# Refining a nanobody against the toxin RelE

The target is the addiction module toxin RelE from *Atribacter laminatus*: MCYIIGEPLMKIVFFPSEIRPNSRKYVEDKLSNISKKYPKFISLFEEIIHNLGKDYGREQFKIYQKIETITNLGDGLWELRCPKQSKSAVLRVYFAFSNLENNKIVLLDCEVKTDRKAKTRNAKKRLIEYRRWEEEEI

The starting binder is a 118-residue nanobody: EVQLQASGGGLVQPGGSLRLSCAASGITVSSYAMSWYRQAPGKQREVVATIFSGGNTNYQDSVEGRFTISRDMAKNTVYLQMNSLKPEDTAVYFCNAGRLWDRSLDYWGQGTQVTVSS

Predicted structure:
Amino acid sequence: MCYIIGEPLMKIVFFPSEIRPNSRKYVEDKLSNISKKYPKFISLFEEIIHNLGKDYGREQFKIYQKIETITNLGDGLWELRCPKQSKSAVLRVYFAFSNLENNKIVLLDCEVKTDRKAKTRNAKKRLIEYRRWEEEEI
Amino acid sequence: EVQLQASGGGLVQPGGSLRLSCAASGITVSSYAMSWYRQAPGKQREVVATIFSGGNTNYQDSVEGRFTISRDMAKNTVYLQMNSLKPEDTAVYFCNAGRLWDRSLDYWGQGTQVTVSS
Repeated sequence: MCYIIGEPLMKIVFFPSEIRPNSRKYVEDKLSNISKKYPKFISLFEEIIHNLGKDYGREQFKIYQKIETITNLGDGLWELRCPKQSKSAVLRVYFAFSNLENNKIVLLDCEVKTDRKAKTRNAKKRLIEYRRWEEEEI
Repeated sequence: EVQLQASGGGLVQPGGSLRLSCAASGITVSSYAMSWYRQAPGKQREVVATIFSGGNTNYQDSVEGRFTISRDMAKNTVYLQMNSLKPEDTAVYFCNAGRLWDRSLDYWGQGTQVTVSS
């Protein structure tokens, strides 16, 4: 697992890449495609992840929750929304905290959309698979 | 192959200015989060300034207002303008390129020494 900055306080991993290294880089490929069309969204996402990886990352996470950049969706699933003043589109990244390592999150899915339909279904399915993998690692 | 060539360090009096340059090859600087780190003797390496792929910036509190990170897309180069330098800014400064979906490929430049003393 590479560090994002020197000694990161928050590790970021990707599903399914972490549990199946030879699989398609699903989330990474989606982020790469989004970066071509929405570079400002990706730039904001990078800044948020950077801040979460600093010494004050836990306090920064609480701030992001307060201003609704990060939202608890329940059942271990979380949503990160890149703050944009536009009413037409936002980047949504779905993630979960690792049960095995403190300060580790897995990115499960992402999208750029304005509505709420079906956006969490794949992330929920992937979280179930990730949790099963974690139980096998114990 | 990726290379980051850092330069522009030197000896300067307190209150002075320096401009560091990081010339990149093998990558396009606008596709990466580009950072300057520094490491003083006996201390851990710390991030000083970052310019993200979309152009937004972030600074360590102790340098905000005095340092400015920027980039020149035509020269594929990242700069750190350091004004109002203080003795506590003395360190080796390193250029870094990072990317979330390709984290095995963080790239580091050689360090350039900055010394601020009377």

Residues are numbered sequentially along each chain, not by an antibody scheme. All structures here are predicted, and each outcome comes from a computed assessment of the interface rather than a measurement.

The site is largely helical. One stretch of the target presents polar S43, E46, E47, H50 and N51 alongside hydrophobic I42, F45 and I49, followed by loop residues K54 and Y56. The nanobody's CDR2 loop meets the polar side, while CDR3 covers the hydrophobic residues and reaches target E28, L31, S32 and S35.

## 1. W101V

The first candidate carries W101V in CDR3, and predicted affinity falls sharply. The tryptophan lies against target E28, L31, S32, S35 and I42, whereas with valine the binder cannot be placed reliably. A small branched side chain probably cannot span the surface that an indole ring covers. The starting sequence remains the working design.

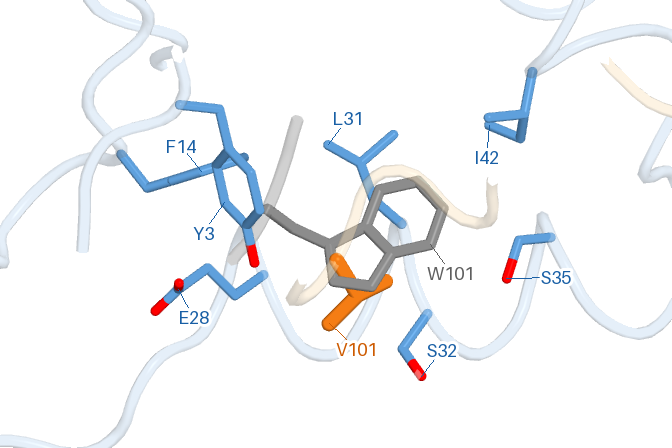
W101V near target E28, L31, S32, S35 and I42, with the old side chain gray, the new one orange and target residues blue. In every panel, a dashed line is a polar contact in that particular model; a bond that most other predictions lack is treated as absent in the text.

## 2. T57P, G98A, R103K and D106N

With T57P in CDR2 and G98A, R103K and D106N in CDR3, predicted affinity rises. K103 keeps the arginine's packing against target M1 but loses its hydrogen bond to the I12 backbone. Position 57 still grazes target E47, position 98 makes no lasting contact, and position 106 gives up a faint touch on target Y3 and I4. Binder L100 also leaves target E46.

These contacts do not explain the gain, and no single mutation can be credited. All four enter the working design.

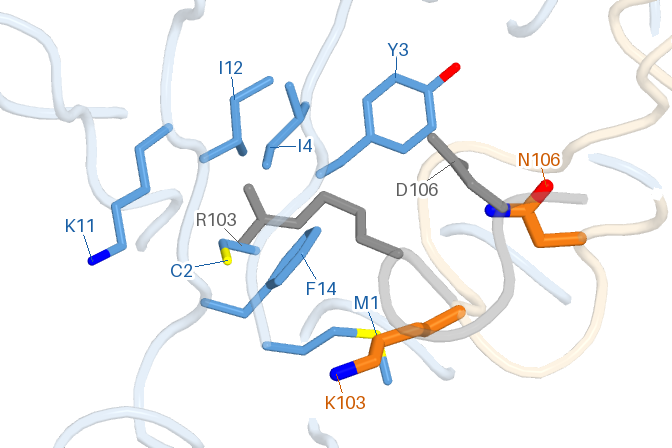
R103K and D106N beside target M1, Y3, I4 and I12.

## 3. F52K, G54Y, N58K and L100E

Combining F52K, G54Y and N58K in CDR2 with L100E in CDR3 makes predicted affinity fall steeply. No dependable pose emerges. Previously, binder F52 rested on target E46, E47 and H50, and L100 on target Y3, F45 and I49, packing that charged replacements may spoil. Lysine at 58 could also repel target K54, and tyrosine could disturb the backbone hydrogen bond from G54 to target S43. The candidate is dropped.

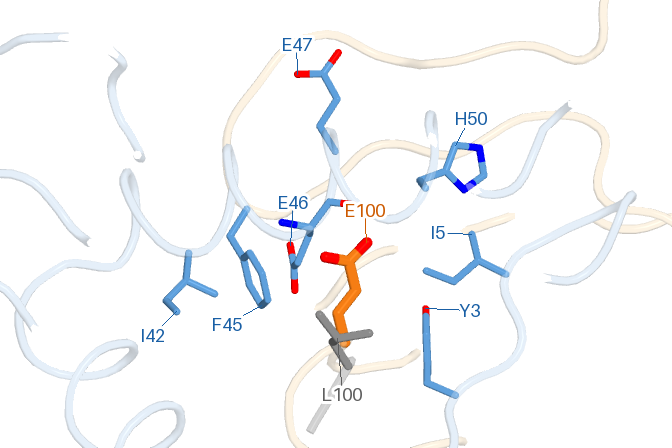
L100E, laid onto the earlier design's pose, near target Y3, I42, F45 and E46.

## 4. T50M

The CDR2 mutation T50M leaves predicted affinity essentially level. Threonine only brushes target H50, while the longer methionine packs against it and target I5. Meanwhile, framework V47 loses contact with target G6, so gain and loss may cancel. The working design keeps T50.

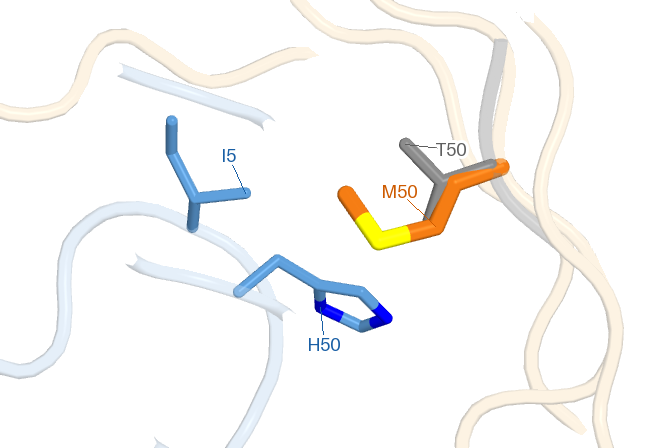
T50M next to target I5 and H50.

## 5. N58D and L100F

When N58D in CDR2 accompanies L100F in CDR3, predicted affinity rises. Asparagine 58 hydrogen-bonded to target H50, N51 and K54; aspartate keeps the H50 bond and pairs its negative charge with K54. At 100, the larger phenylalanine retains target F45 and I49 and trades Y3 for F14, L31 and E46.

The binder shifts, and its N56 settles against target E47 while losing a hydrogen bond to S43. The salt bridge, the broader packing or both could be responsible. Both mutations carry forward.

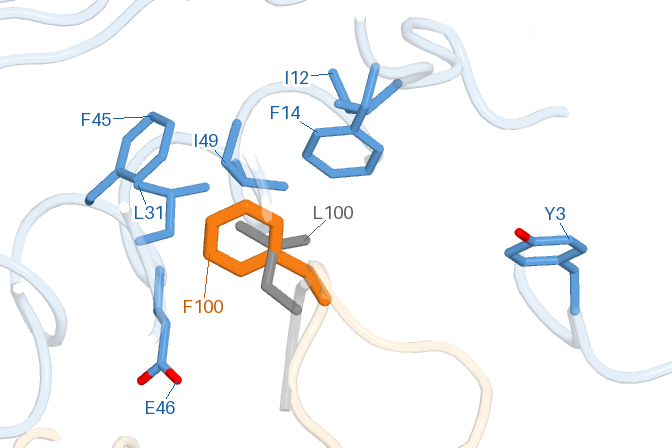
L100F among target F14, L31, F45, E46 and I49.

## 6. D58W

D58W changes the same CDR2 position again, and predicted affinity rises. The salt bridge disappears, but tryptophan lies against target H50 and K54 and hydrogen-bonds to target Y56. As the pose adjusts, the binder gains hydrogen bonds from its S53 backbone to target E46 and from W101 to target S32, although F100 leaves target F14.

Histidine's ring and lysine's long carbon chain both offer packing surface, which may explain why an aromatic residue suits this polar patch. W58 joins the working design.

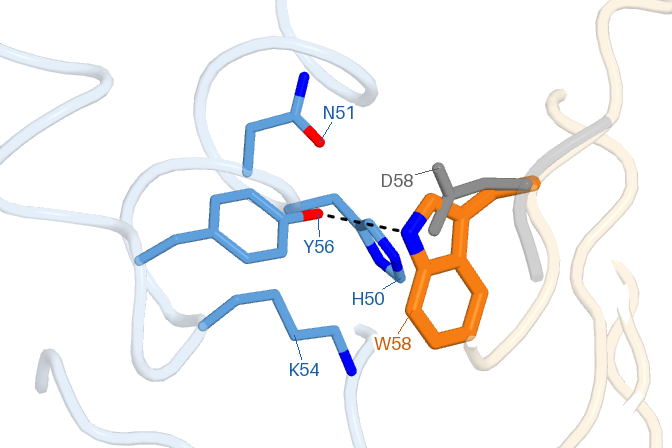
D58W with target H50, N51, K54 and Y56.

## 7. F52P and R99K

F52P in CDR2 and R99K in CDR3 together bring a large fall in predicted affinity. Phenylalanine covered target E46, E47 and H50, but proline only skims S43 and E46. Position 99 loses a marginal contact with target I4.

The binder moves, and S53 and N56 lose their hydrogen bonds to the target glutamates. New contacts, including a salt bridge from binder D61 to target K54, evidently do not compensate. Proline is the likelier cause, though it is not tested alone. Neither mutation is kept.

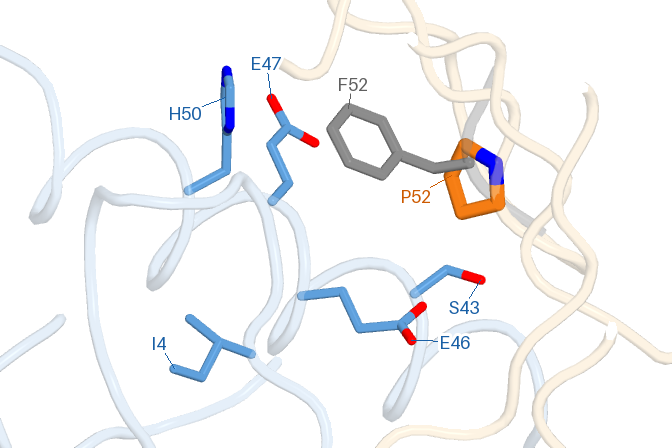
F52P facing target S43, E46, E47 and H50.

## 8. T50I, F52Y, W58L and F100L

This candidate combines T50I, F52Y, W58L and F100L, and predicted affinity falls far below that of the working design, which is retained. The binding geometry is unresolved. Leucines replace the rings that met target H50 and K54 (from 58) and I4, F45 and E46 (from 100). Lost packing is plausible, but the changes at binder 50 and 52 may contribute.

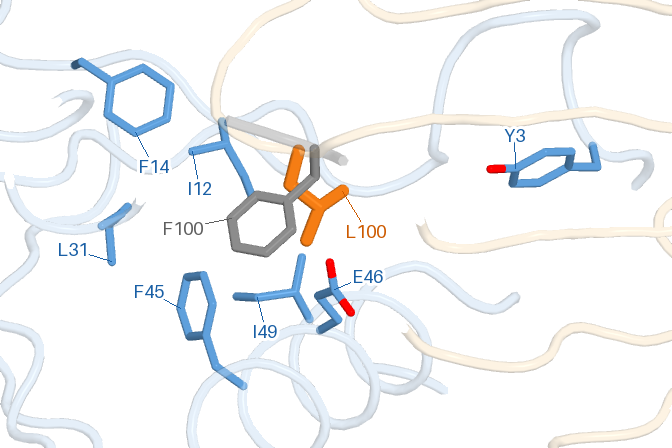
F100L near target F14, F45, E46 and I49.

## 9. F52H and N56Q

With the CDR2 pair F52H and N56Q, predicted affinity falls markedly. Histidine still meets target E46 and H50 and adds a hydrogen bond to E46, but no longer covers E47. Glutamine stays against target E47 while moving its hydrogen bond to S43.

Elsewhere, binder S53, W58 and W101 lose hydrogen bonds, although F100 gains packing. The new polar contacts seem to come at the expense of the surrounding network. The working design is unchanged.

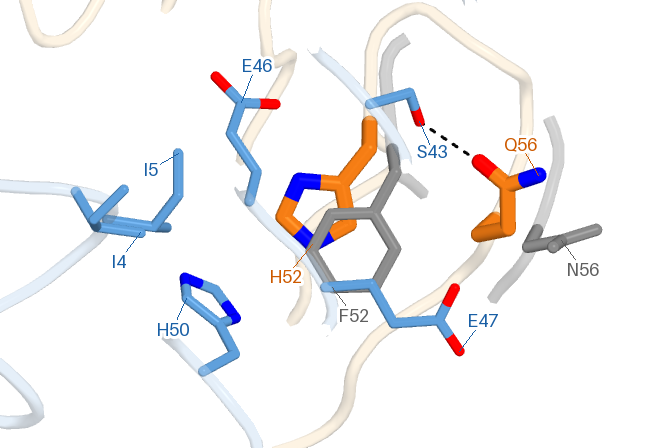
F52H and N56Q beside target S43, E46, E47 and H50.

## 10. F100E

F100E puts an acid into CDR3, and predicted affinity falls. The ring's contacts with target I4, F45 and E46 give way to packing on I49 and a hydrogen bond to H50. In the shifted pose, binder W101 reaches target F45 and binder D102 forms a salt bridge with target K25, which may cushion the loss. F100 stays.

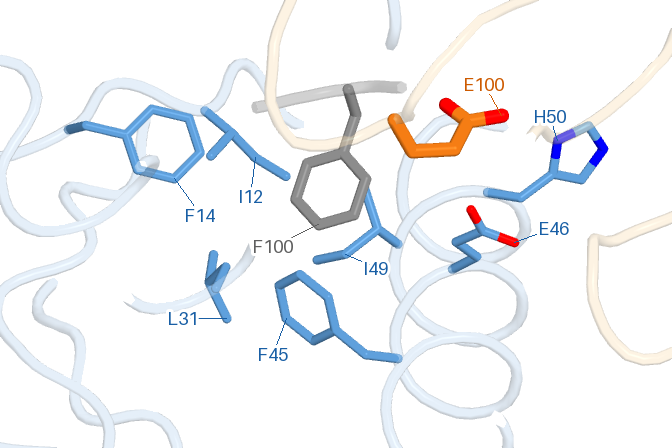
F100E near target F45, E46, I49 and H50.

## 11. F100L

F100L alone restores the original leucine, and predicted affinity falls sharply. Leucine touches target F45 and I49 but misses I4 and E46. The hydrogen bonds from W58 to target Y56 and from W101 to target S32 also vanish.

Because leucine fares worse than glutamate, hydrophobicity alone cannot explain this position. The ring's shape may help seat the whole interface, and the working design keeps it.

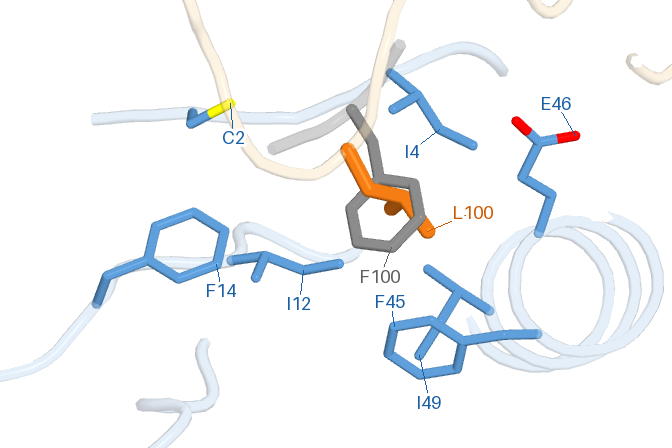
F100L with target I4, F45, E46 and I49.

## 12. A33G and S53N

Pairing A33G in CDR1 with S53N in CDR2 produces a steep fall in predicted affinity. A33 only grazed target E46, whereas S53 held it through backbone and side-chain hydrogen bonds. The candidate has no trustworthy pose to inspect, but asparagine may be too long for that arrangement, or glycine may loosen CDR1. Both are discarded.

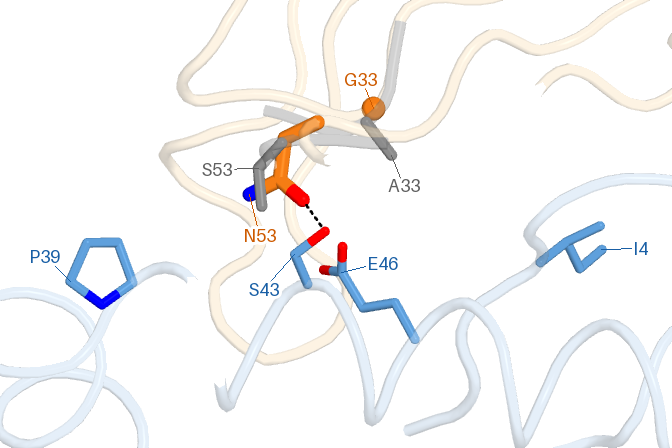
S53N and A33G near target P39, S43 and E46.

## 13. S53T, N56E, W58A and W101F

Under S53T, N56E, W58A and W101F, predicted affinity falls heavily, and the binder's placement becomes uncertain. Glutamate at 56 would face the like-charged target E47, formerly its hydrogen-bond partner. Alanine removes the ring at 58, and phenylalanine at 101 lacks the ring nitrogen available to bond with target S32. These possible costs cannot be separated, and the working design stands.

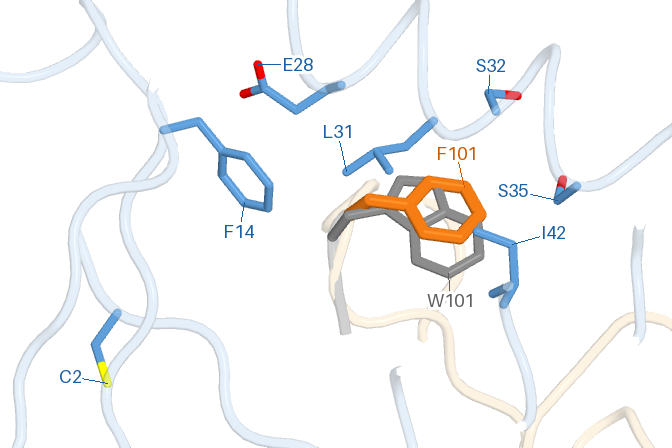
W101F among target F14, L31, S32 and I42.

## 14. S53D, R99L, F100L and D102G

Here S53D in CDR2 joins R99L, F100L and D102G in CDR3, and predicted affinity falls greatly. No convincing complex is found. Binder R99 and D102 had little or no target contact, but aspartate at 53 could repel target E46, and F100L is already costly alone. None is adopted.

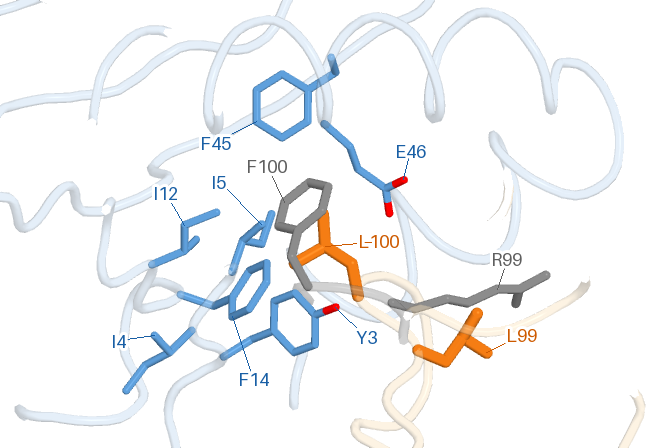
F100L and R99L near target I4, F45 and E46.

## 15. S53G, N56G, W58Y and W101Y

The mutations S53G, N56G, W58Y and W101Y cause a large fall in predicted affinity and leave no well-defined pose. The glycines remove side chains that bonded to target E46 and E47. The tyrosines remain aromatic but may not match tryptophan's reach toward target Y56 and S32. The candidate is set aside.

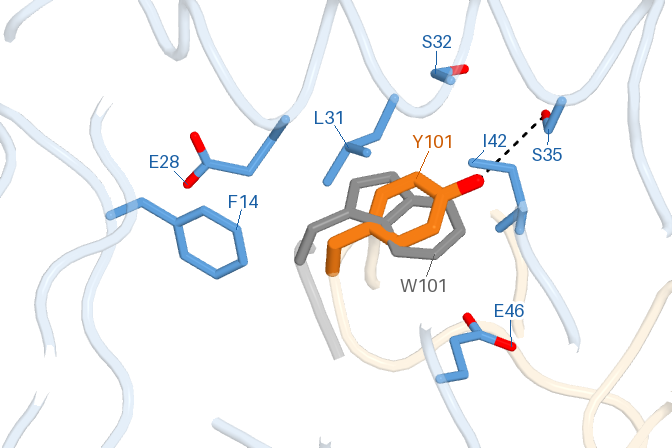
W101Y with target F14, E28, L31, S32 and I42.

## The resulting design

The best design is candidate 6: EVQLQASGGGLVQPGGSLRLSCAASGITVSSYAMSWYRQAPGKQREVVATIFSGGNPWYQDSVEGRFTISRDMAKNTVYLQMNSLKPEDTAVYFCNAARFWDKSLNYWGQGTQVTVSS

It differs from the start by T57P, N58W, G98A, L100F, R103K and D106N. Its predicted affinity is far higher, and its interface is modelled with moderate confidence.

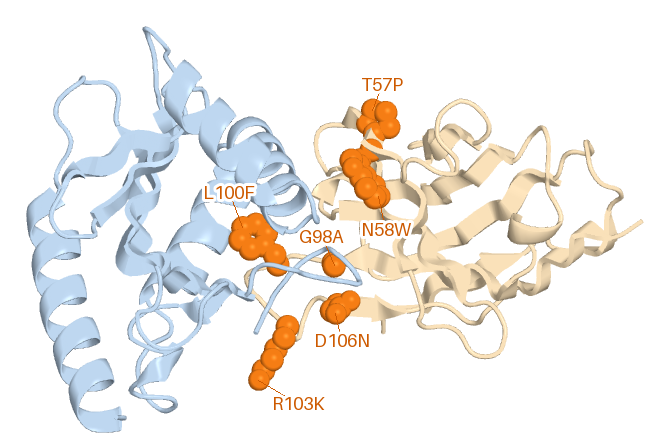
The whole final complex, with the target pale blue, the binder pale orange and side chains that differ from the start as orange spheres.

## What the target wants from a binder

The predictions favor aromatic side chains around a compact hydrogen-bond network. Single mutations support three binder positions: W101 across the target patch around L31, S32 and I42; F100 against target I4, F45 and E46; and W58 at target H50, K54 and Y56.

Between them, the favored CDR2 lays F52 over target E46, E47 and H50, while small polar S53 and N56 bond to the glutamates and the G54 backbone bonds to target S43. Evidence here is less direct, since these positions change only in combinations. Framework Y37 also bonds to the target G6 backbone but is untested.

The predictions argue against shrinking W101 or replacing F100 with leucine or glutamate. More tentatively, they disfavor altering F52, resizing S53 or N56, and placing acids opposite target E46 and E47.